# Reading a nanobody interface on a cold-shock protein

Target, a cold-shock protein from Bradyrhizobium (possibly one domain of it): MATGIVKWFNATKGFGFIQPDDGGQDVFVHISAVERASLSGLAEGQKVSYEVQVDQKRGKSSAENLRV

Starting binder, a nanobody: QVQLVETGGGLVQAGGSLRLSCAASGRSLSDFIMAWFRQAPGTEREFVALILDDGDAYYADSVKGRFVISRDNDKNMAYLQMNSLKSEDTAIYYCGAISYDNAYGVLNYRSYDYWGQGTQVTVSS

This is the structural model for those sequences.
Amino acid sequence: MATGIVKWFNATKGFGFIQPDDGGQDVFVHISAVERASLSGLAEGQKVSYEVQVDQKRGKSSAENLRV
Amino acid sequence: QVQLVETGGGLVQAGGSLRLSCAASGRSLSDFIMAWFRQAPGTEREFVALILDDGDAYYADSVKGRFVISRDNDKNMAYLQMNSLKSEDTAIYYCGAISYDNAYGVLNYRSYDYWGQGTQVTVSS
């Protein structure tokens, strides 16, 4: 479980970025993860908890299991 | 297929400004997220800024407030206005294009579909 702050989110295009509290690389978040968490959206500056899911086959990582 | 060509690099004194241009051919830039990355000697290519087809833009912290990314869909061009340049901004600047299907990789230079040849920016102190 990681924590961070929403740095940018574009709801029309369906993605954004979370700045990790520990100072690592910004984490991609797709709107589908926001919807799965029963959230209406993310706002810049909003604190979130999340898990990083890595798709090793595609070399991708994204935030999942969001909690606000 | 998309061809990207960067222009506008050069030598500039610290505190100065440059405007980089990225001309695209082959396909409309409206199909892509457009981005600028840069690479200093001995480092990996690092993210600078991106712009969506609707004009929404996202910046690396190191350049936020000093650089402005823009696009002109009619001319099939993307631009990077660089103000208040610092010696740390010295690098080869690359224009890149990535499809929206691959947006999860937008901050990772290895995920981009197309790149230009790069243009050198040198900031003297």

Both chains are numbered sequentially from their first residue, so the nanobody numbers follow no antibody scheme. Structures and binding outcomes alike are computed here, not measured at the bench.

Cold-shock proteins typically bind single-stranded nucleic acids through a surface rich in aromatic and basic residues. The nanobody sits on such a surface: target Trp8, Phe15, Phe17 and Phe28 offer aromatic faces, Lys7, Lys13 and Lys60 bring positive charge, and Asn10 and Asp26 add polar partners.

In the starting model, binder Tyr58 in CDR2 hydrogen-bonds to target Lys7 and Asp26 and lies against Trp8 and Phe17. Binder Asp53 and Asp61 form salt bridges with Lys13 and Lys7. From CDR3, Tyr100 meets Lys13, Ala103 meets Phe15 and Phe28, Tyr104 reaches Phe28 and Lys60, and Val106 and Leu107 cover Phe17.

Each mutant below is built on the incumbent, the design with the highest predicted affinity at that point.

## Y58F + Y100R

This mutant changes CDR2 and CDR3 together, and predicted affinity decreases; the starting design remains the incumbent. Tyr58 loses its hydroxyl, and with it the means to hydrogen-bond to target Lys7 and Asp26. Tyr100, which rests on target Lys13, becomes a positive arginine, probably a poor neighbor for a lysine. The mutant's interface is not modelled with confidence, so its new contacts cannot be read.

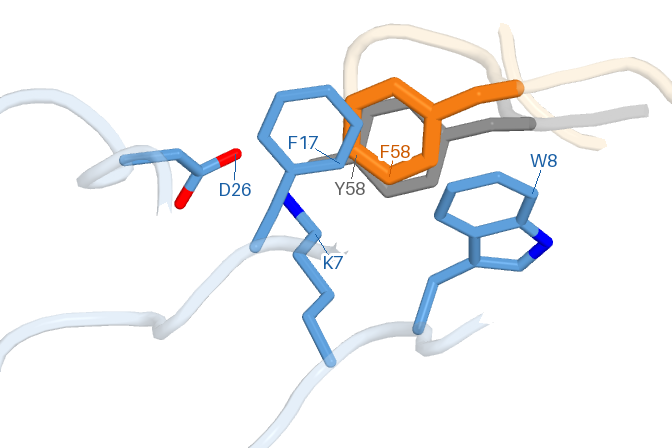
Close-up of Y58F, with the old side chain in gray, the new one in orange and target residues Lys7, Trp8, Phe17 and Asp26 in blue. Here and below, any dashes link polar atoms that lie close in one sampled model; only those that persist from model to model count as bonds in the text.

## Y58F + Y104F + L107A

With these three CDR3 and CDR2 replacements, predicted affinity is lower than the incumbent's, which stays in place. Two hydroxyls disappear: Tyr58's, and that of Tyr104, which hydrogen-bonds to target Lys60. L107A also trims a side chain that covers Phe17. Lost polarity and lost greasy surface may both contribute, but the uncertain model cannot divide the blame.

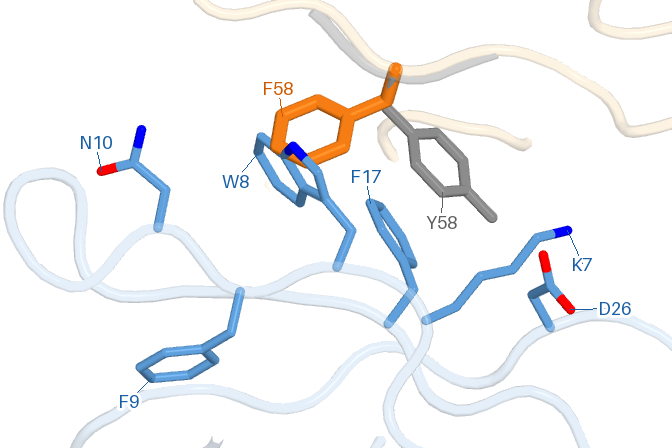
Close-up of Y58F laid onto the earlier design's pose, with target residues including Lys7, Trp8, Phe17 and Asp26.

## A103R + L107H

Two CDR3 replacements bring larger, more polar side chains, and predicted affinity increases. The mutant becomes the incumbent. Arg103 keeps Ala103's contacts with target Phe15 and Phe28. His107 still touches Phe17, as Leu107 did, and adds hydrogen bonds to Trp8 and Asp26. Histidine plausibly suits this spot because it is both aromatic and polar. The binder also shifts: Leu50 now meets Trp8, Leu52 moves to Phe15, and Tyr58 hydrogen-bonds to Asn10. The gain belongs to the pair, not to either replacement alone.

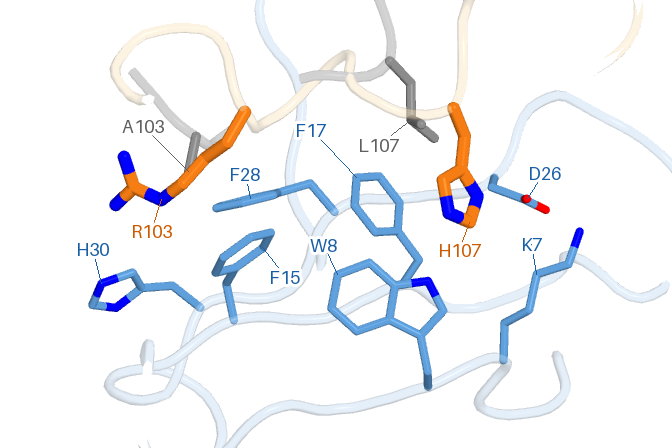
Close-up of L107H and A103R, with target residues including Trp8, Phe15, Phe17, Asp26 and Phe28.

## Y58F + Y104R

Here predicted affinity falls far below the incumbent's, and the design is not carried forward. In the incumbent, Tyr58 touches target Trp8 and hydrogen-bonds to Asn10, while Tyr104 lies against Phe28 and Lys60. Phenylalanine cannot make that hydrogen bond, and Arg104 puts positive charge near Lys60, a likely source of repulsion. The binding pose is too uncertain to show what replaces these contacts.

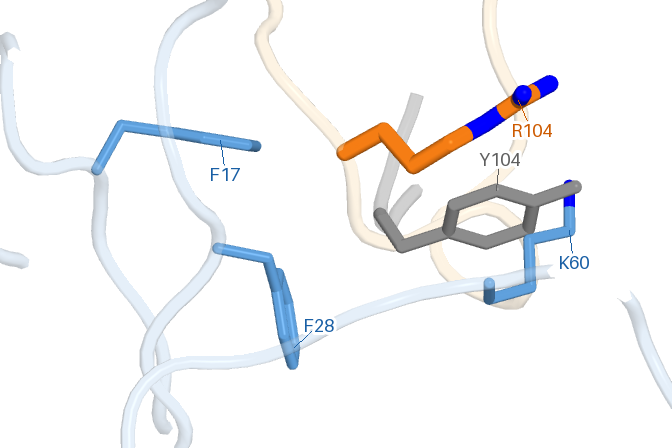
Close-up of Y104R, with target residues Phe17, Phe28 and Lys60.

## D54A + Y100R + Y104Q

This triple mutant suffers a large drop in predicted affinity, leaving the incumbent unchanged. Asp54 touches target Lys13, and Tyr100 hydrogen-bonds to that lysine's backbone while also covering Phe15. Removing a negative charge and adding a positive one beside Lys13 is probably unfavorable. Y104Q also takes an aromatic ring away from Phe28 and Lys60. No reliable pose emerges, and the three effects remain entangled.

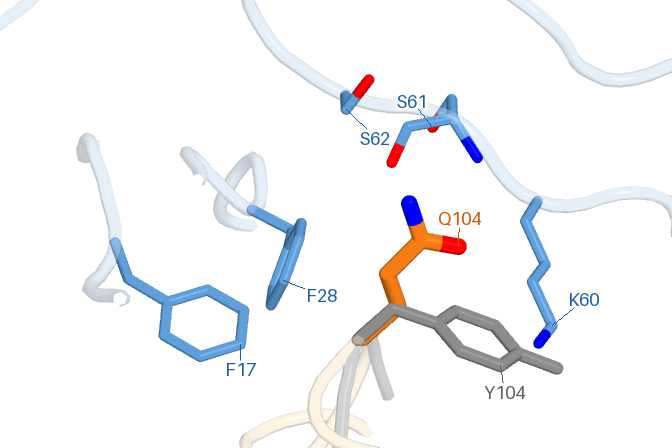
Close-up of Y104Q laid onto the earlier design's pose, with target residues including Phe17, Phe28 and Lys60.

## D53N + Y100L + H107F

Predicted affinity is much lower for this combination, so the incumbent holds. Asn53 loses the salt bridge with target Lys13, and Leu100 no longer engages Lys13 or Phe15. Phe107 stays near Phe17 and Asp26 and reaches Gln25 and Val27, but it gives up histidine's hydrogen bonds to Trp8 and Asp26. Asp54 picks up a salt bridge with Lys13 as the pose shifts, evidently without compensating. Lost charge and polarity are plausible causes, though not separable ones.

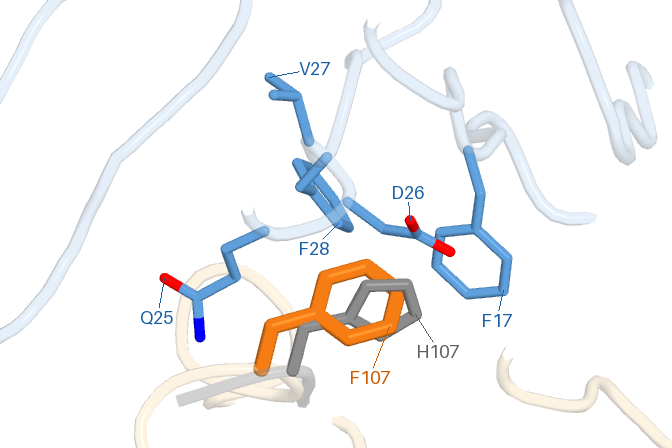
Close-up of H107F, with the old binder laid onto the new pose and target residues including Phe17, Gln25, Asp26 and Val27.

## D56E + H107A

The pair lowers predicted affinity by a large margin, and the incumbent is retained. Asp56 hydrogen-bonds to target Asn10; the longer Glu56 only grazes it. Ala107 has no lasting contact with the target, whereas His107 engages Trp8, Phe17 and Asp26. Alanine is too small and nonpolar to replace those interactions, which may explain much of the loss, but D56E is not tested separately.

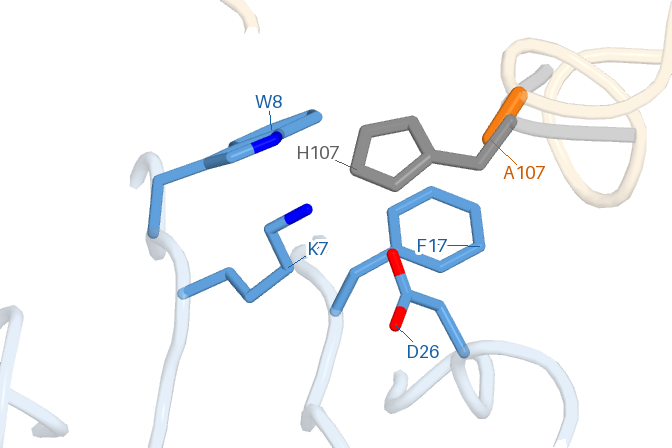
Close-up of H107A, with target residues Lys7, Trp8, Phe17 and Asp26.

## R103P + H107L

Predicted affinity decreases in this double mutant, and the incumbent keeps its place. Pro103 still touches target Phe15 and Phe28. Leu107 retains contact with Phe17 and Asp26 but loses the hydrogen bonds to Trp8 and Asp26, as expected of a nonpolar side chain. The pose also shifts, costing Tyr58 its hydrogen bond to Asn10 and Tyr100 its bond to the Lys13 backbone.

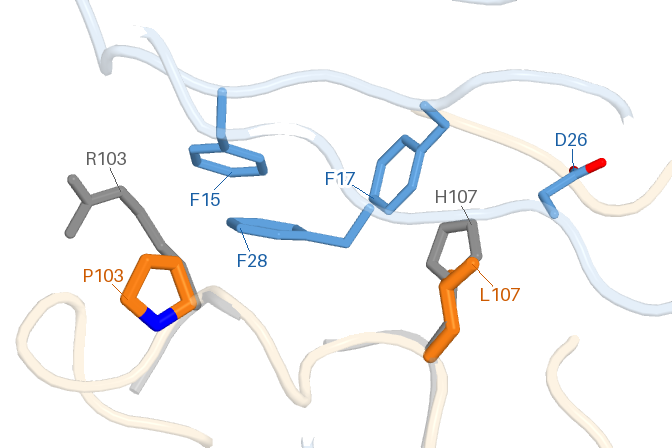
Close-up of H107L and R103P, with the old binder laid onto the new pose and target residues Phe15, Phe17, Asp26 and Phe28.

## V106A

This single CDR3 replacement increases predicted affinity, and the mutant is the new incumbent. Ala106 continues to touch target Phe17 despite its smaller size. Next to it, the backbone of His107 gains a hydrogen bond to Gln25. Less bulk at position 106 may let the loop settle more favorably, though that is only an inference.

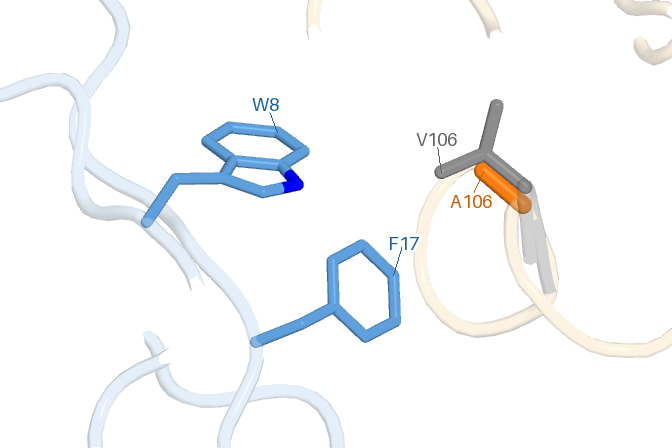
Close-up of V106A, with target residues Trp8 and Phe17.

## L50I + D54W + D56E

Three CDR2 replacements together give lower predicted affinity, and the incumbent survives. Ile50 loses Leu50's contact with target Trp8. Trp54 makes only marginal contact with Lys13, where Asp54 sits firmly, and Glu56 does little more than brush Asn10. Swapping an acid for a neutral ring beside a lysine is a plausible part of the problem.

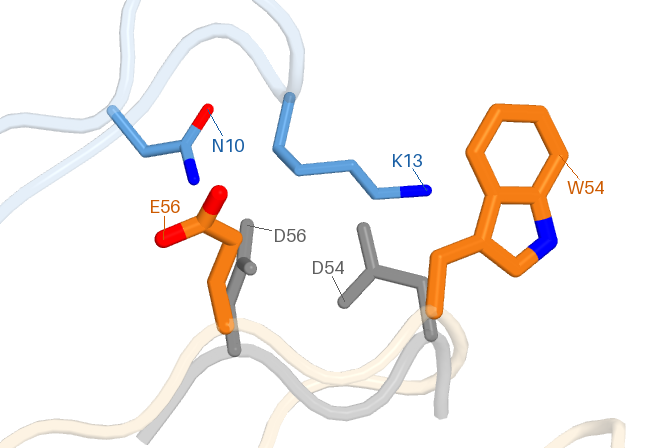
Close-up of D54W and D56E, with target residues Asn10 and Lys13.

## D54S + R103S

Shortening these two side chains to serine cuts predicted affinity sharply; the incumbent is unchanged. Asp54 contacts target Lys13, and Arg103 spans Phe15 and Phe28. Serine lacks the charge of the first and the reach of the second, which may weaken both areas. The mutant's pose is unreliable, so neither replacement can be blamed individually.

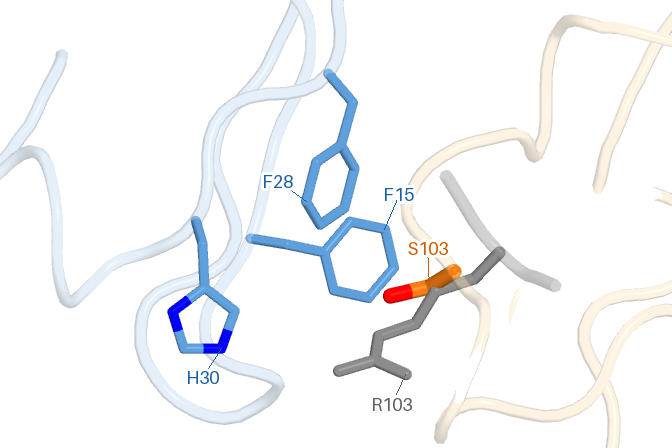
Close-up of R103S, with target residues Phe15, Phe28 and His30.

## H107I

Tested alone, this replacement makes predicted affinity far lower, and the incumbent remains. Ile107 still touches target Phe17 and Asp26, but the side-chain hydrogen bonds to Trp8 and Asp26 vanish, along with the backbone bond to Gln25. Leu52 gains Trp8 and Asn10, yet Tyr58 loses its bond to Asn10. Greasy contact alone seems insufficient at position 107.

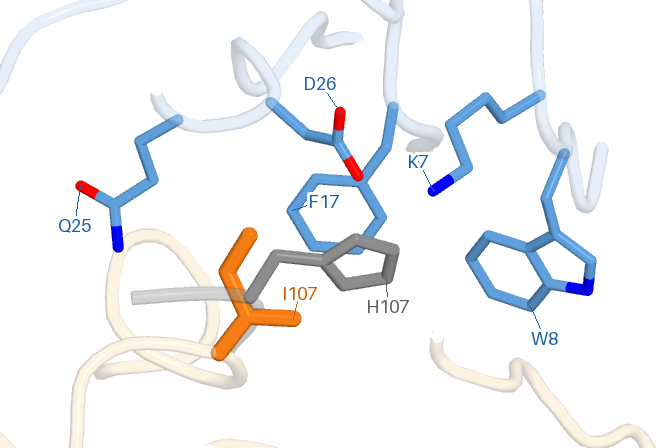
Close-up of H107I, with target residues including Trp8, Phe17, Gln25 and Asp26.

## Y58W

Predicted affinity drops steeply with this lone CDR2 replacement, which is set aside. Trp58 holds on to target Trp8 and adds Lys7, but the hydrogen bond from Tyr58 to Asn10 is gone. A larger aromatic surface evidently does not make up for it, suggesting that the polar contact matters.

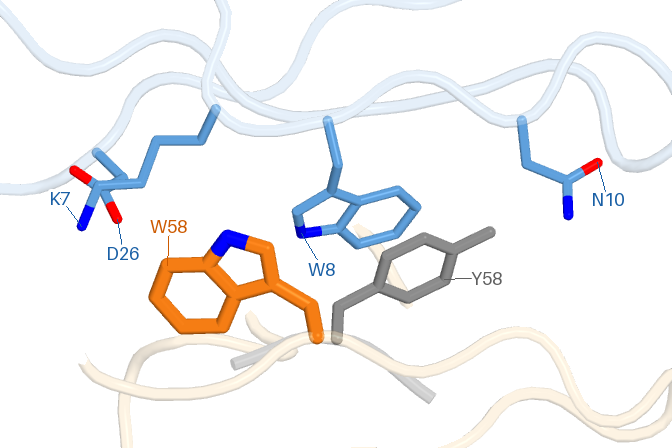
Close-up of Y58W, with target residues Lys7, Trp8, Asn10 and Asp26.

## Y100R

On its own, this CDR3 replacement gives lower predicted affinity, so the incumbent stands. Tyr100 now lies against target Phe15; Arg100 finds no stable partner. Arg103 gains a hydrogen bond to His30, but that does not rescue the design. Trading an aromatic ring for a positive charge near Lys13 is probably unfavorable.

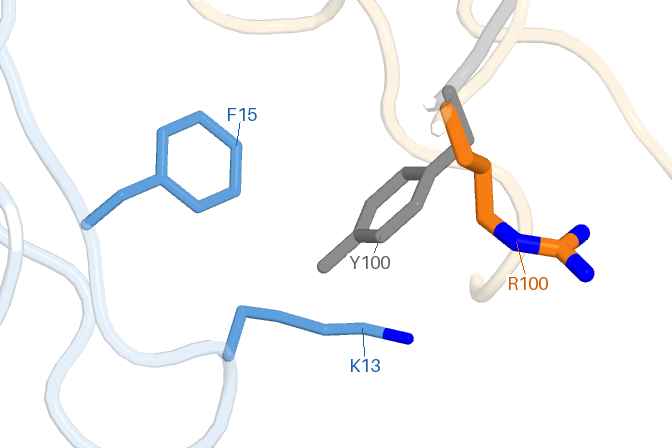
Close-up of Y100R, with target residues Lys13 and Phe15.

## Y58A

Cutting Tyr58 back to alanine causes a large decrease in predicted affinity, and the incumbent is kept. Ala58 still touches target Trp8 but cannot form the side-chain hydrogen bond to Asn10. Leu52 gains contact with Asn10, a nonpolar substitute that appears inadequate.

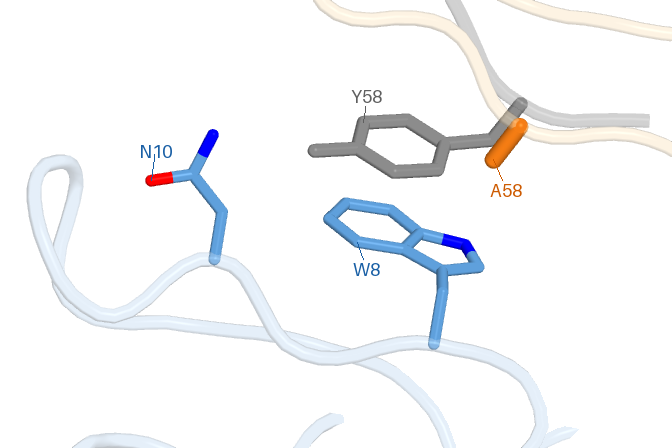
Close-up of Y58A, with target residues Trp8 and Asn10.

## Y100F + D101E + N108D

With three CDR3 replacements in place, predicted affinity rises, and this mutant takes over as the incumbent. Phe100 keeps the ring against target Phe15 and also touches Lys13. Asp101 has only a slight contact with Lys60, and Glu101 has none that lasts. Asp108 retains Asn108's contact with Gln25. The aromatic contact at position 100 may help, but the contributions cannot be separated.

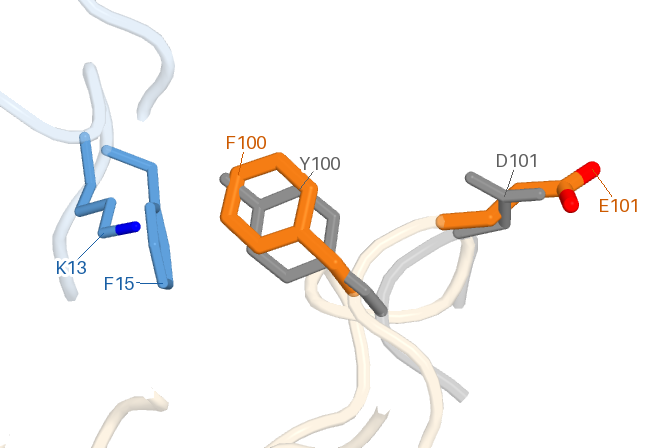
Close-up of Y100F and D101E, with target residues Lys13 and Phe15.

## I33V + D53S

This CDR1 and CDR2 pair decreases predicted affinity, leaving the incumbent in charge. Ile33 only skims target Phe15, and Val33 loses even that. Ser53 hydrogen-bonds to Lys13 but cannot reproduce Asp53's salt bridge. The missing negative charge is a reasonable suspect, not a proven one.

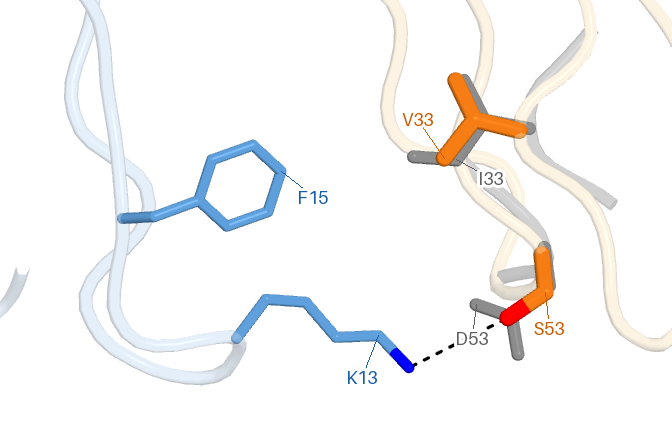
Close-up of D53S and I33V, with target residues Lys13 and Phe15.

## I33M + Y58F

Predicted affinity is far lower in this double mutant, and the incumbent persists. Met33 has the same slight contact with target Phe15 as Ile33. Phe58 stays on Trp8 without the hydrogen bond to Asn10, and His107 loses its contact with the side of Asp26. The missing hydroxyl at position 58 is a plausible contributor.

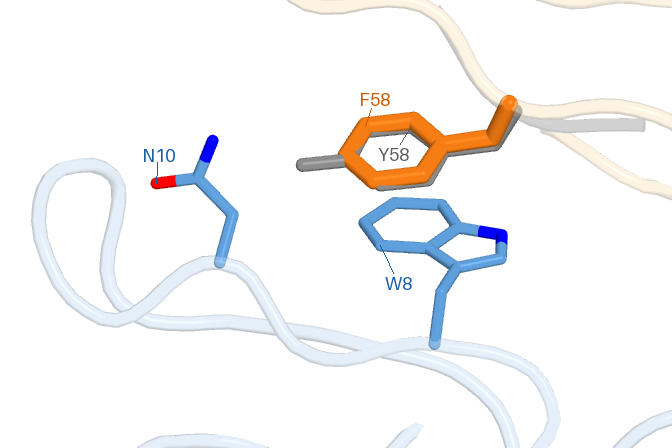
Close-up of Y58F, with target residues Trp8 and Asn10.

## L52I

This subtle CDR2 replacement produces a large fall in predicted affinity; the incumbent is not displaced. Ile52 actually touches more of the target, adding Trp8 and Asn10 to Lys13 and Phe15. Elsewhere, Leu50 leaves Trp8, Tyr58 loses its bond to Asn10, and Ala106 leaves Phe17, while Asp54 and Asp56 gain hydrogen bonds to Asn10 and Trp8. With gains and losses so mixed, the contacts do not clearly explain the size of the drop.

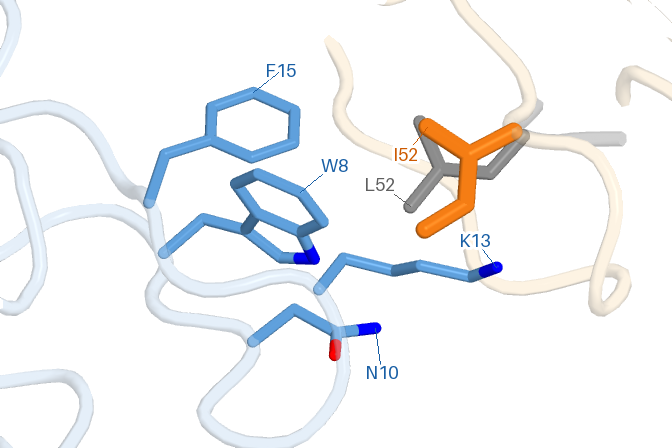
Close-up of L52I, with target residues Trp8, Asn10, Lys13 and Phe15.

## The final design

The last incumbent is the Y100F + D101E + N108D mutant, which also carries A103R, L107H and V106A. Its predicted affinity is far higher than the starting design's, and its interface is modelled with confidence.

Final binder: QVQLVETGGGLVQAGGSLRLSCAASGRSLSDFIMAWFRQAPGTEREFVALILDDGDAYYADSVKGRFVISRDNDKNMAYLQMNSLKSEDTAIYYCGAISFENRYGAHDYRSYDYWGQGTQVTVSS

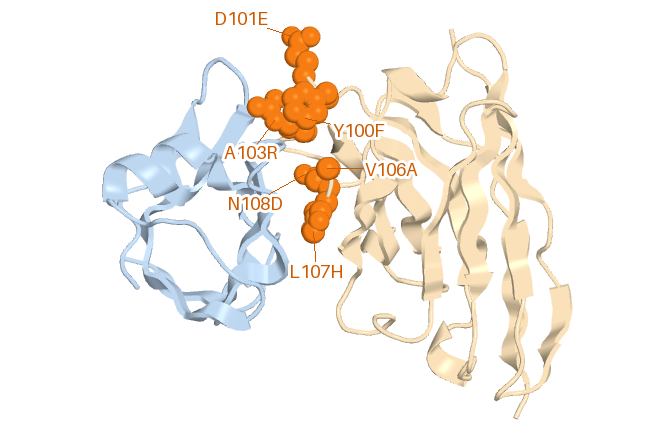
The whole final complex, with the target in pale blue, the binder in pale orange and the side chains that differ from the start as orange spheres.

## What this target wants from a binder

The predictions favor a side chain at binder position 107 that combines a ring with hydrogen-bonding ability. His107 serves target Trp8, Phe17 and Asp26; isoleucine fails alone, and phenylalanine, alanine and leucine all appear in weaker predicted combinations. Position 58 favors tyrosine, which pairs contact on Trp8 with a hydrogen bond to Asn10. Tryptophan and alanine, each tested alone, keep the first and lose the second.

Near Lys13 and Phe15, position 100 favors an aromatic residue. Arginine is unfavorable there by itself, while phenylalanine's benefit is known only as part of a trio. Acids at positions 53 and 54 suit Lys13, and Asp56 suits Asn10, but every replacement at these three sites comes with others, so this advice is tentative. So is keeping Tyr104 against Phe28 and Lys60, and Arg103 across Phe15 and Phe28.

Small can be good: alanine at position 106 is predicted to improve on valine against Phe17. Leucine at position 52 is worth preserving, even though its advantage over isoleucine is unexplained. Above all, the predictions advise against adding positive charge beside Lys13, or giving up the hydrogen bonds of Tyr58 and His107 for purely greasy contact. Counting contacts is not enough; their chemistry has to match the target.